Researcher: The target is a glyoxalase/fosfomycin resistance/dioxygenase domain-containing protein.

Target sequence: MQHLSNWIEIPVKDLPRAKKFYAQLFKAEFFDMKMGPLQYALFPTKDQYNSGALVQGDGYEPAQNGLLVYLNGGDDLNDILKQVKKSGGKVVMDKTFMGEEAGHVGIFIDTEGNRLGLQSMK

Starting nanobody: QVQLVESGGGMVQPGGSLRLSCAASGFTISDFNLSWVRRAPGKGPEWVSTIMRDGSTKNYADSVKGRFTISRDNAKNTLYLQMNSLKPEDTALYYCAAFGYPFPYMHWGQGTQVTVSS

The two are predicted to dock like this:
Amino acid sequence: MQHLSNWIEIPVKDLPRAKKFYAQLFKAEFFDMKMGPLQYALFPTKDQYNSGALVQGDGYEPAQNGLLVYLNGGDDLNDILKQVKKSGGKVVMDKTFMGEEAGHVGIFIDTEGNRLGLQSMK
Amino acid sequence: QVQLVESGGGMVQPGGSLRLSCAASGFTISDFNLSWVRRAPGKGPEWVSTIMRDGSTKNYADSVKGRFTISRDNAKNTLYLQMNSLKPEDTALYYCAAFGYPFPYMHWGQGTQVTVSS
Repeated sequence: MQHLSNWIEIPVKDLPRAKKFYAQLFKAEFFDMKMGPLQYALFPTKDQYNSGALVQGDGYEPAQNGLLVYLNGGDDLNDILKQVKKSGGKVVMDKTFMGEEAGHVGIFIDTEGNRLGLQSMK
Repeated sequence: QVQLVESGGGMVQPGGSLRLSCAASGFTISDFNLSWVRRAPGKGPEWVSTIMRDGSTKNYADSVKGRFTISRDNAKNTLYLQMNSLKPEDTALYYCAAFGYPFPYMHWGQGTQVTVSS
């Protein structure tokens, strides 16, 4: 198994708001589409693996509990956490060293109410 | 091998019509939601239309609504796009895409060129 995850969907209540937030965090240009009653904004990727989408619609409810996904924190996740504060999110765990193999982690709440992690080696 | 092959493009006058086809091989489209996406010269991709696996739920971009009709024929393993009242701004390379069910897993074809000019 090369990767545990092939596709991640982040539920949102306001897709334009969420797109702005995540674009500021990751410098992403989303590909928008509708699929029946659902609205998707796809994160950019070369090959569609290990990527995901923001999804608005029935059955997609943001939550602070349950599953926790650690997103790619880039070179230094603290750059992303600073942007979280500026973009209307909330940092709930500041950058924390977890050891030489795990590197650093942090946790934030997005503008939609989801709790997500970040991980970077530095 | 999983493939999507678009065809039916060409040159047409404004107000004309074309019908695009997307033939799938290596998988059965009945399990997939299907979309058309286009890329105009010098621009990024633009979503055009989606048809859900139920065959009756369809979505269109505002720029094509009322002029384009998406359809599928699961027996022929083929997706279609009927384009009427074509405009110069519809000039683009048109791709079909398939999304896996139960989770989205996108495949893209190589595209077919549509050119609308007088």

Modeller: Every structure and binding outcome here is predicted rather than measured.

Researcher: Numbering sequentially along each chain, the first trial changes the binder's Met52 to Leu, in CDR2. What happens?

Modeller: The methionine lies against target Met35 and Gly36. The variant ranks lower, so the starting design remains the parent. No reliable pose emerges, leaving no contacts to explain why.

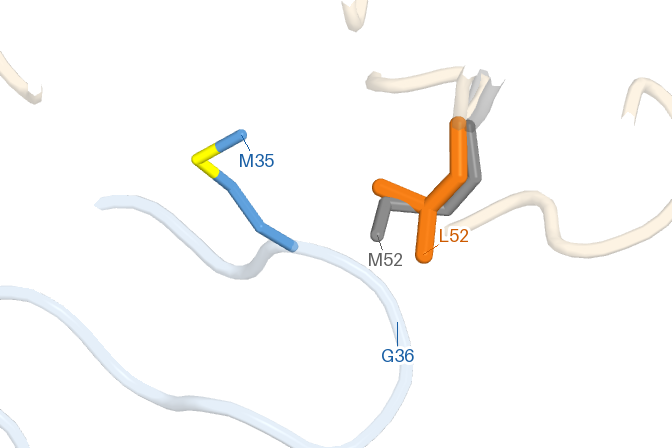
Met52 to Leu, overlaid on the parent's pose, with the old side chain gray, the new one orange and target Met35 and Gly36 blue. Each close-up shows one of several predicted models, with close polar atoms joined by dashes; some don't hold up in repeat predictions, and the text doesn't count them.

Researcher: What about Tyr105 to Phe in CDR3?

Modeller: The tyrosine touches target Tyr49. Computed binding goes up, and this becomes the parent. Phe105 meets target Trp7 instead; losing the hydroxyl may let the ring settle into less polar surroundings.

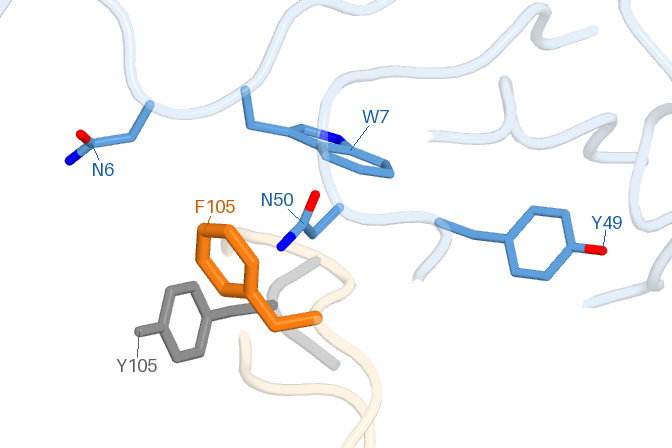
Tyr105 to Phe beside target Trp7 and Tyr49.

Researcher: And Asn59 to Glu in CDR2, with Phe99 to Met in CDR3?

Modeller: Asn59 contacts target Lys34 and Gly36, hydrogen-bonding to the latter's backbone, while Phe99 rests on target Met33 and Met35. The pair scores far below the parent and is dropped. Its placement is uncertain, though glutamate cannot donate a hydrogen bond as asparagine can, and methionine lacks a broad ring. Either could matter.

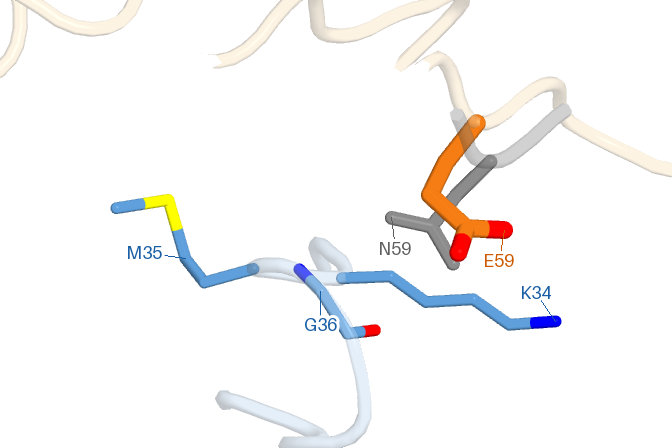
Asn59 to Glu near target Lys34, Met35 and Gly36.

Researcher: How do Phe103 to Pro and Pro104 to Lys fare together?

Modeller: Both original CDR3 residues lean on Trp7, in a target loop. The variant ranks higher and becomes the parent. The pose shifts: Pro103 touches target Trp7, Met33, Met35 and Tyr40, while Lys104 meets target Trp7 and Asn50 and hydrogen-bonds to the Asn6 backbone. Binder Tyr101, Pro102 and Phe105 pick up target Met35, Trp7 and Phe31, respectively, as binder Asn33, Thr50 and Met52 give up contacts. The reshaped loop probably fits more closely, but neither replacement can take sole credit.

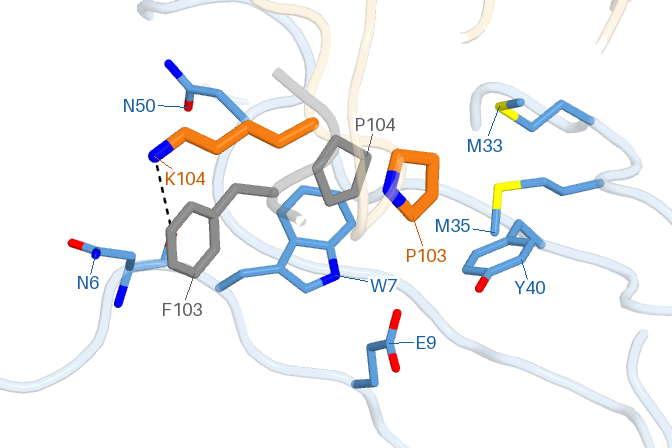
Phe103 to Pro and Pro104 to Lys near target Asn6, Trp7 and Tyr40, with the old binder overlaid on the new pose.

Researcher: What of Thr50 to Met with Asn59 to Thr, both in CDR2?

Modeller: Thr50 now only grazes target Met33 and Lys34; Asn59 touches Lys34 and bonds to the Gly36 backbone. Computed binding goes down, so the parent stays. Met50 reaches target Met35, but Thr59 merely brushes Lys34. The lost hydrogen bond may outweigh the added packing.

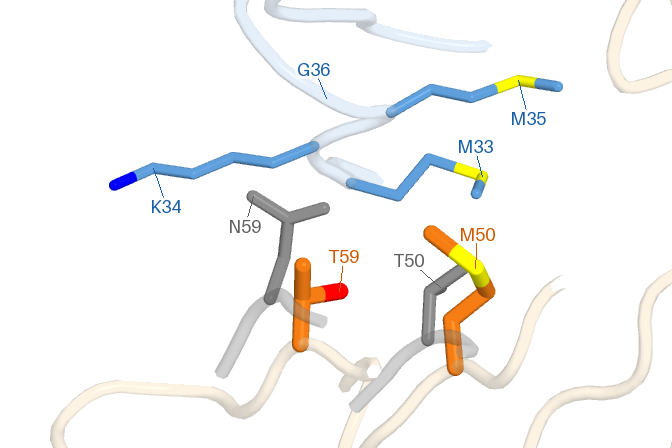
Thr50 to Met and Asn59 to Thr along target Met33 through Gly36.

Researcher: And Met52 to Val?

Modeller: In this parent, Met52 contacts target Met35. The variant ranks about level, and the parent is kept. Val52 makes no lasting contact, and binder Pro103 also loses Met35, suggesting these contacts contribute little here.

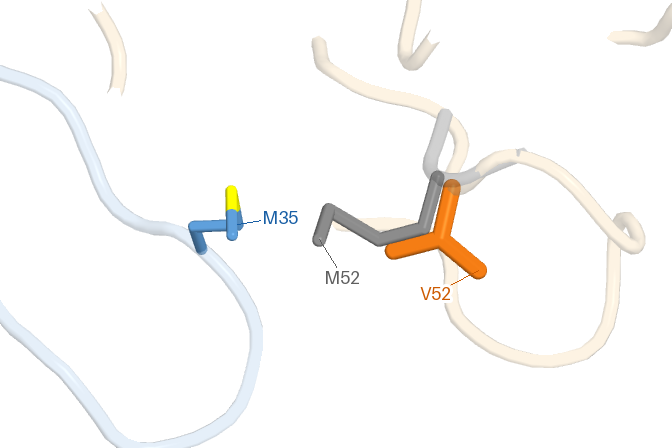
Met52 to Val beside target Met35.

Researcher: Suppose we change Asn59 to Gly and Phe99 to Ser.

Modeller: Asn59 holds target Lys34 and the Gly36 backbone, and Phe99 covers target Met33 and Met35. This is computed to be unfavorable and is set aside. Neither small residue keeps a steady contact, and target Met35 trades binder Tyr101 for Asn33. Both replacements are probably too short to reach.

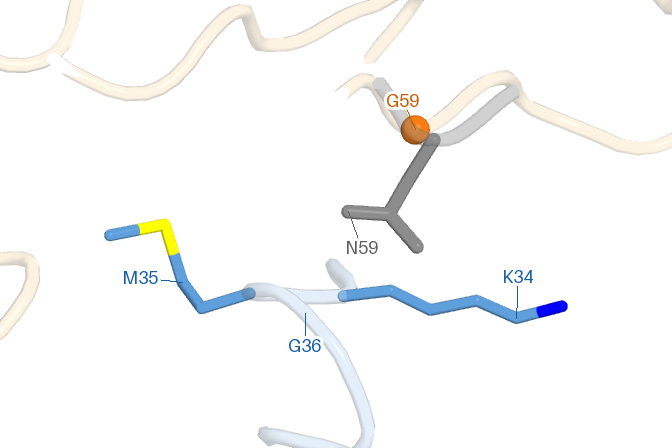
Asn59 to Gly near target Lys34, Met35 and Gly36.

Researcher: What about Met52 to Leu together with Pro102 to Thr in CDR3?

Modeller: Met52 sits against target Met35, and Pro102 against target Trp7. The pair scores above the parent and is carried forward. Leu52 only skims Met35 and Gly36, Thr102 keeps Trp7, and binder Tyr101 and Pro103 ease off Met35. Those contacts don't explain the gain. Removing proline might relax the loop, but leucine alone was tried only in a different parent, so the credit stays unassigned.

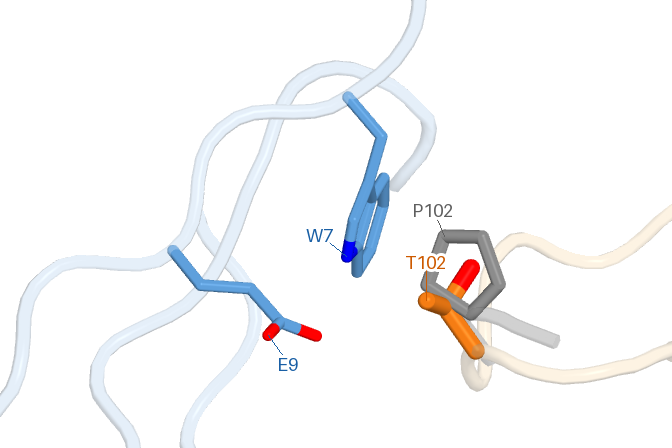
Pro102 to Thr beside target Trp7 and Glu9.

Researcher: In CDR1, what does Asn33 to Trp do?

Modeller: The binder's Asn33 hardly reaches target Met35. Computed binding goes down sharply, and the parent stands. Trp33 does press on Met35, and binder Lys104 gains a hydrogen bond to the target's Asn50 backbone, so the contacts don't account for the fall. The bulky ring may be hard to accommodate.

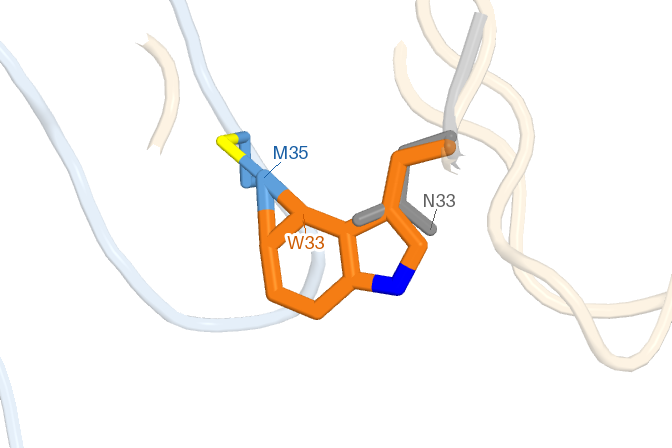
Asn33 to Trp next to target Met35.

Researcher: And Tyr101 to Gly with Pro103 to Arg, in CDR3?

Modeller: Tyr101 lightly touches target Met35, while Pro103 nestles among target Trp7, Met33 and Tyr40. By the model, this variant is far less likely to bind, and it is discarded. It has no dependable pose. Glycine may loosen the loop, and arginine may bring charge into a largely nonpolar patch.

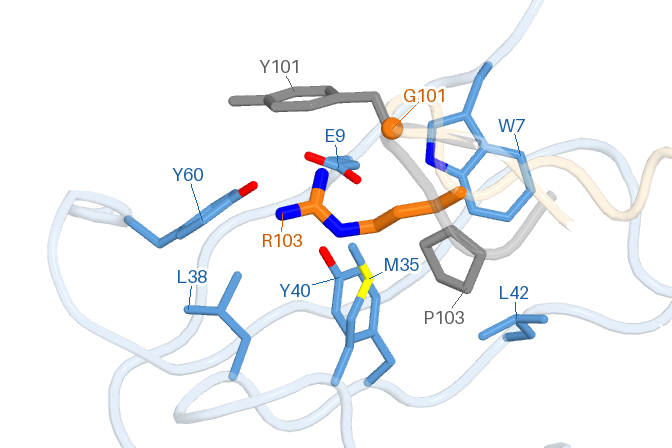
Tyr101 to Gly and Pro103 to Arg, overlaid on the parent's pose, near target Trp7, Met35 and Tyr40.

Researcher: How about Leu52 to His and Phe99 to Leu?

Modeller: Leu52 grazes target Met35 and Gly36; Phe99 lies on target Met33 and Met35. The variant ranks far lower and is not kept. His52 finds no stable contact and Leu99 scarcely reaches the methionines, although binder Asn33 gains Met35. Losing the ring's packing is a plausible cause, but histidine may contribute.

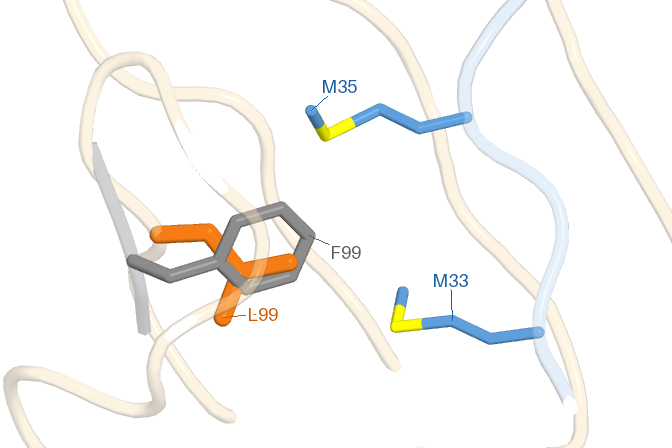
Phe99 to Leu beside target Met33 and Met35.

Researcher: And Phe99 to Trp alone?

Modeller: Phe99 touches those same two methionines. Tryptophan scores below the parent, so phenylalanine stays. Trp99 keeps both contacts and binder Lys104 gains a bond to the target's Asn50 backbone, but binder Asn59 loses Met35. The larger ring may disturb the neighboring fit.

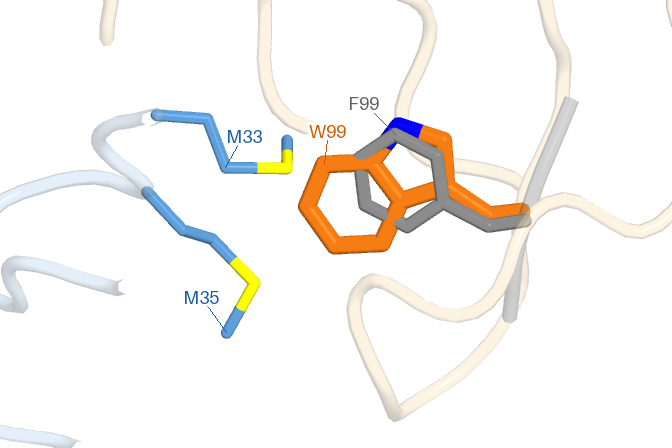
Phe99 to Trp beside target Met33 and Met35.

Researcher: What comes of Thr50 to Asn with Lys104 to Thr?

Modeller: In this parent, both hydrogen-bond to target backbone: Thr50 at Lys34, and Lys104 at Asn6. The lysine also lies against target Trp7 and Asn50. The pair is computed to be strongly unfavorable and is dropped. With no trustworthy pose, disruption of either bond is only a possible explanation.

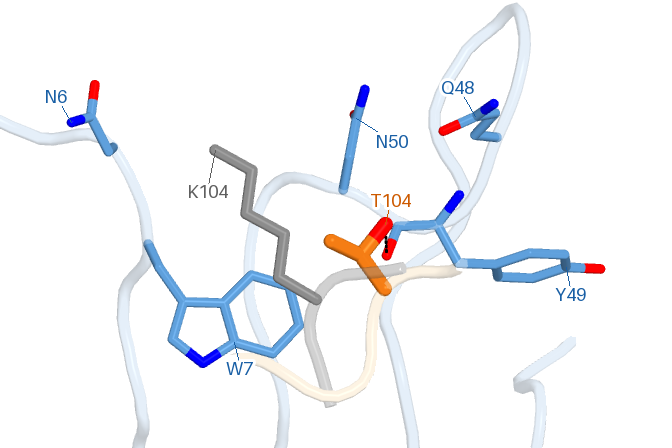
Lys104 to Thr near target Asn6, Trp7 and Asn50.

Researcher: And Asn59 to Tyr?

Modeller: Asn59 spans target Lys34, Met35 and Gly36, with its bond to the Gly36 backbone. Tyrosine ranks lower, leaving the parent unchanged. It touches Met35 and Gly36 but loses Lys34 and the hydrogen bond, suggesting that bulk cannot substitute for a well-placed amide.

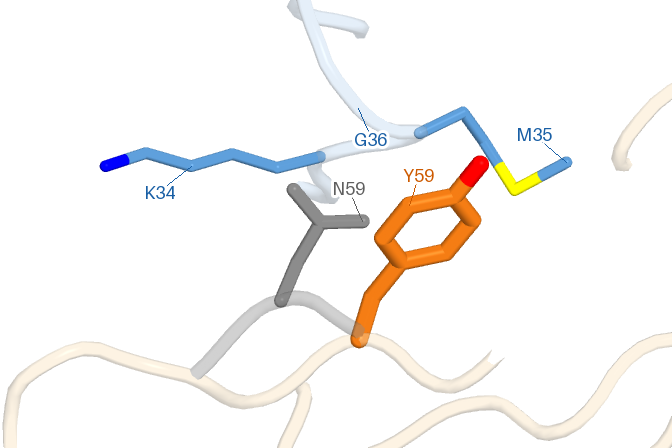
Asn59 to Tyr near target Lys34, Met35 and Gly36.

Researcher: What does Pro103 to Ile do?

Modeller: The proline contacts target Trp7, Met33 and Tyr40. Computed binding goes down steeply, so proline is retained. Ile103 exchanges Met33 for target Leu42, while binder Asn59 loses Met35 and Phe105 loses Phe31. Since isoleucine is also nonpolar, proline's compact shape or backbone constraint probably matters.

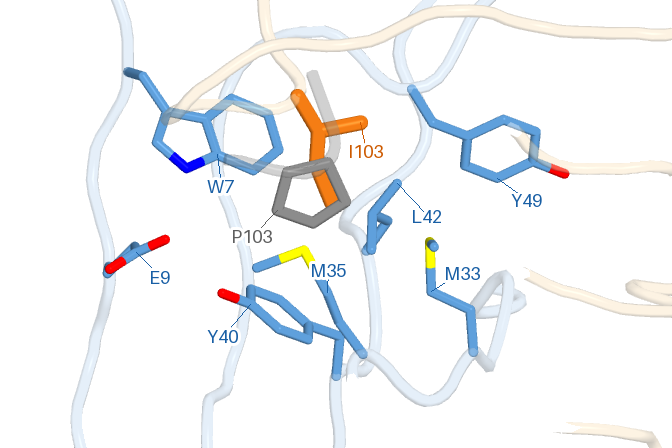
Pro103 to Ile among target Trp7, Met33, Tyr40 and Leu42.

Researcher: And Thr50 to Ser with Phe105 to Arg?

Modeller: Thr50 bonds to the target's Lys34 backbone, and Phe105 rests on target Phe31 and Met33. The variant scores far below the parent and is rejected. Ser50 preserves the bond, but Arg105 has no steady partner, and other contacts rearrange. Replacing a ring with a charge beside nonpolar residues is the likelier cause, though this trial doesn't isolate it.

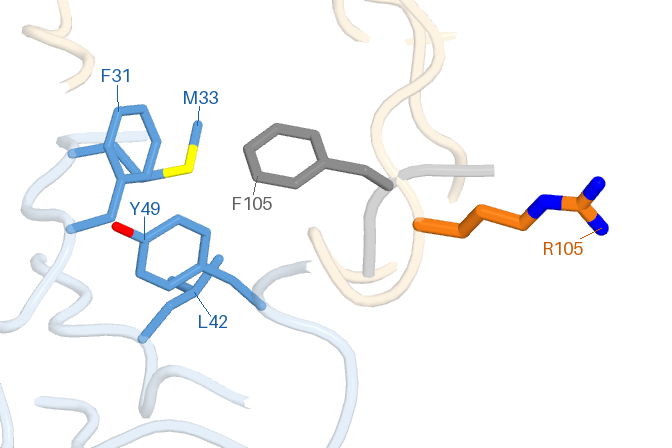
Phe105 to Arg near target Phe31 and Met33.

Researcher: Which design is best overall?

Modeller: The one carrying Met52 to Leu, Pro102 to Thr, Phe103 to Pro, Pro104 to Lys and Tyr105 to Phe. It ranks far higher than the start, with moderate confidence in its predicted interface.

Final sequence: QVQLVESGGGMVQPGGSLRLSCAASGFTISDFNLSWVRRAPGKGPEWVSTILRDGSTKNYADSVKGRFTISRDNAKNTLYLQMNSLKPEDTALYYCAAFGYTPKFMHWGQGTQVTVSS

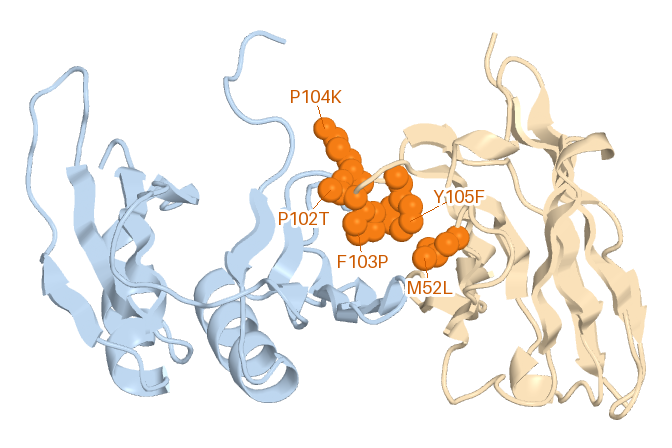
The final complex, with the target pale blue, the binder pale orange and side chains differing from the start as orange spheres.

Researcher: What does this target want from a binder?

Modeller: The predictions favor nonpolar cover for the target's strand residues Phe31, Met33 and Met35. Binder framework residues Val37, Pro45 and Trp47, never varied here, gather on Phe31. Phenylalanine suits binder positions 99 and 105, presumably because flat rings pack well against methionines and other aromatics. Binder Pro103 fits among target Trp7, Met33 and Tyr40, with Thr102 and Lys104 also against Trp7.

They also favor hydrogen bonds to the target's backbone: binder Thr50 to Lys34, Asn59 to Gly36, and Lys104 to Asn6. They argue against tryptophan at binder positions 33 and 99, and against replacing Asn59 or Pro103. Less certainly, since the evidence comes from paired replacements, they disfavor nonaromatic residues at 99 and arginine at 103 or 105.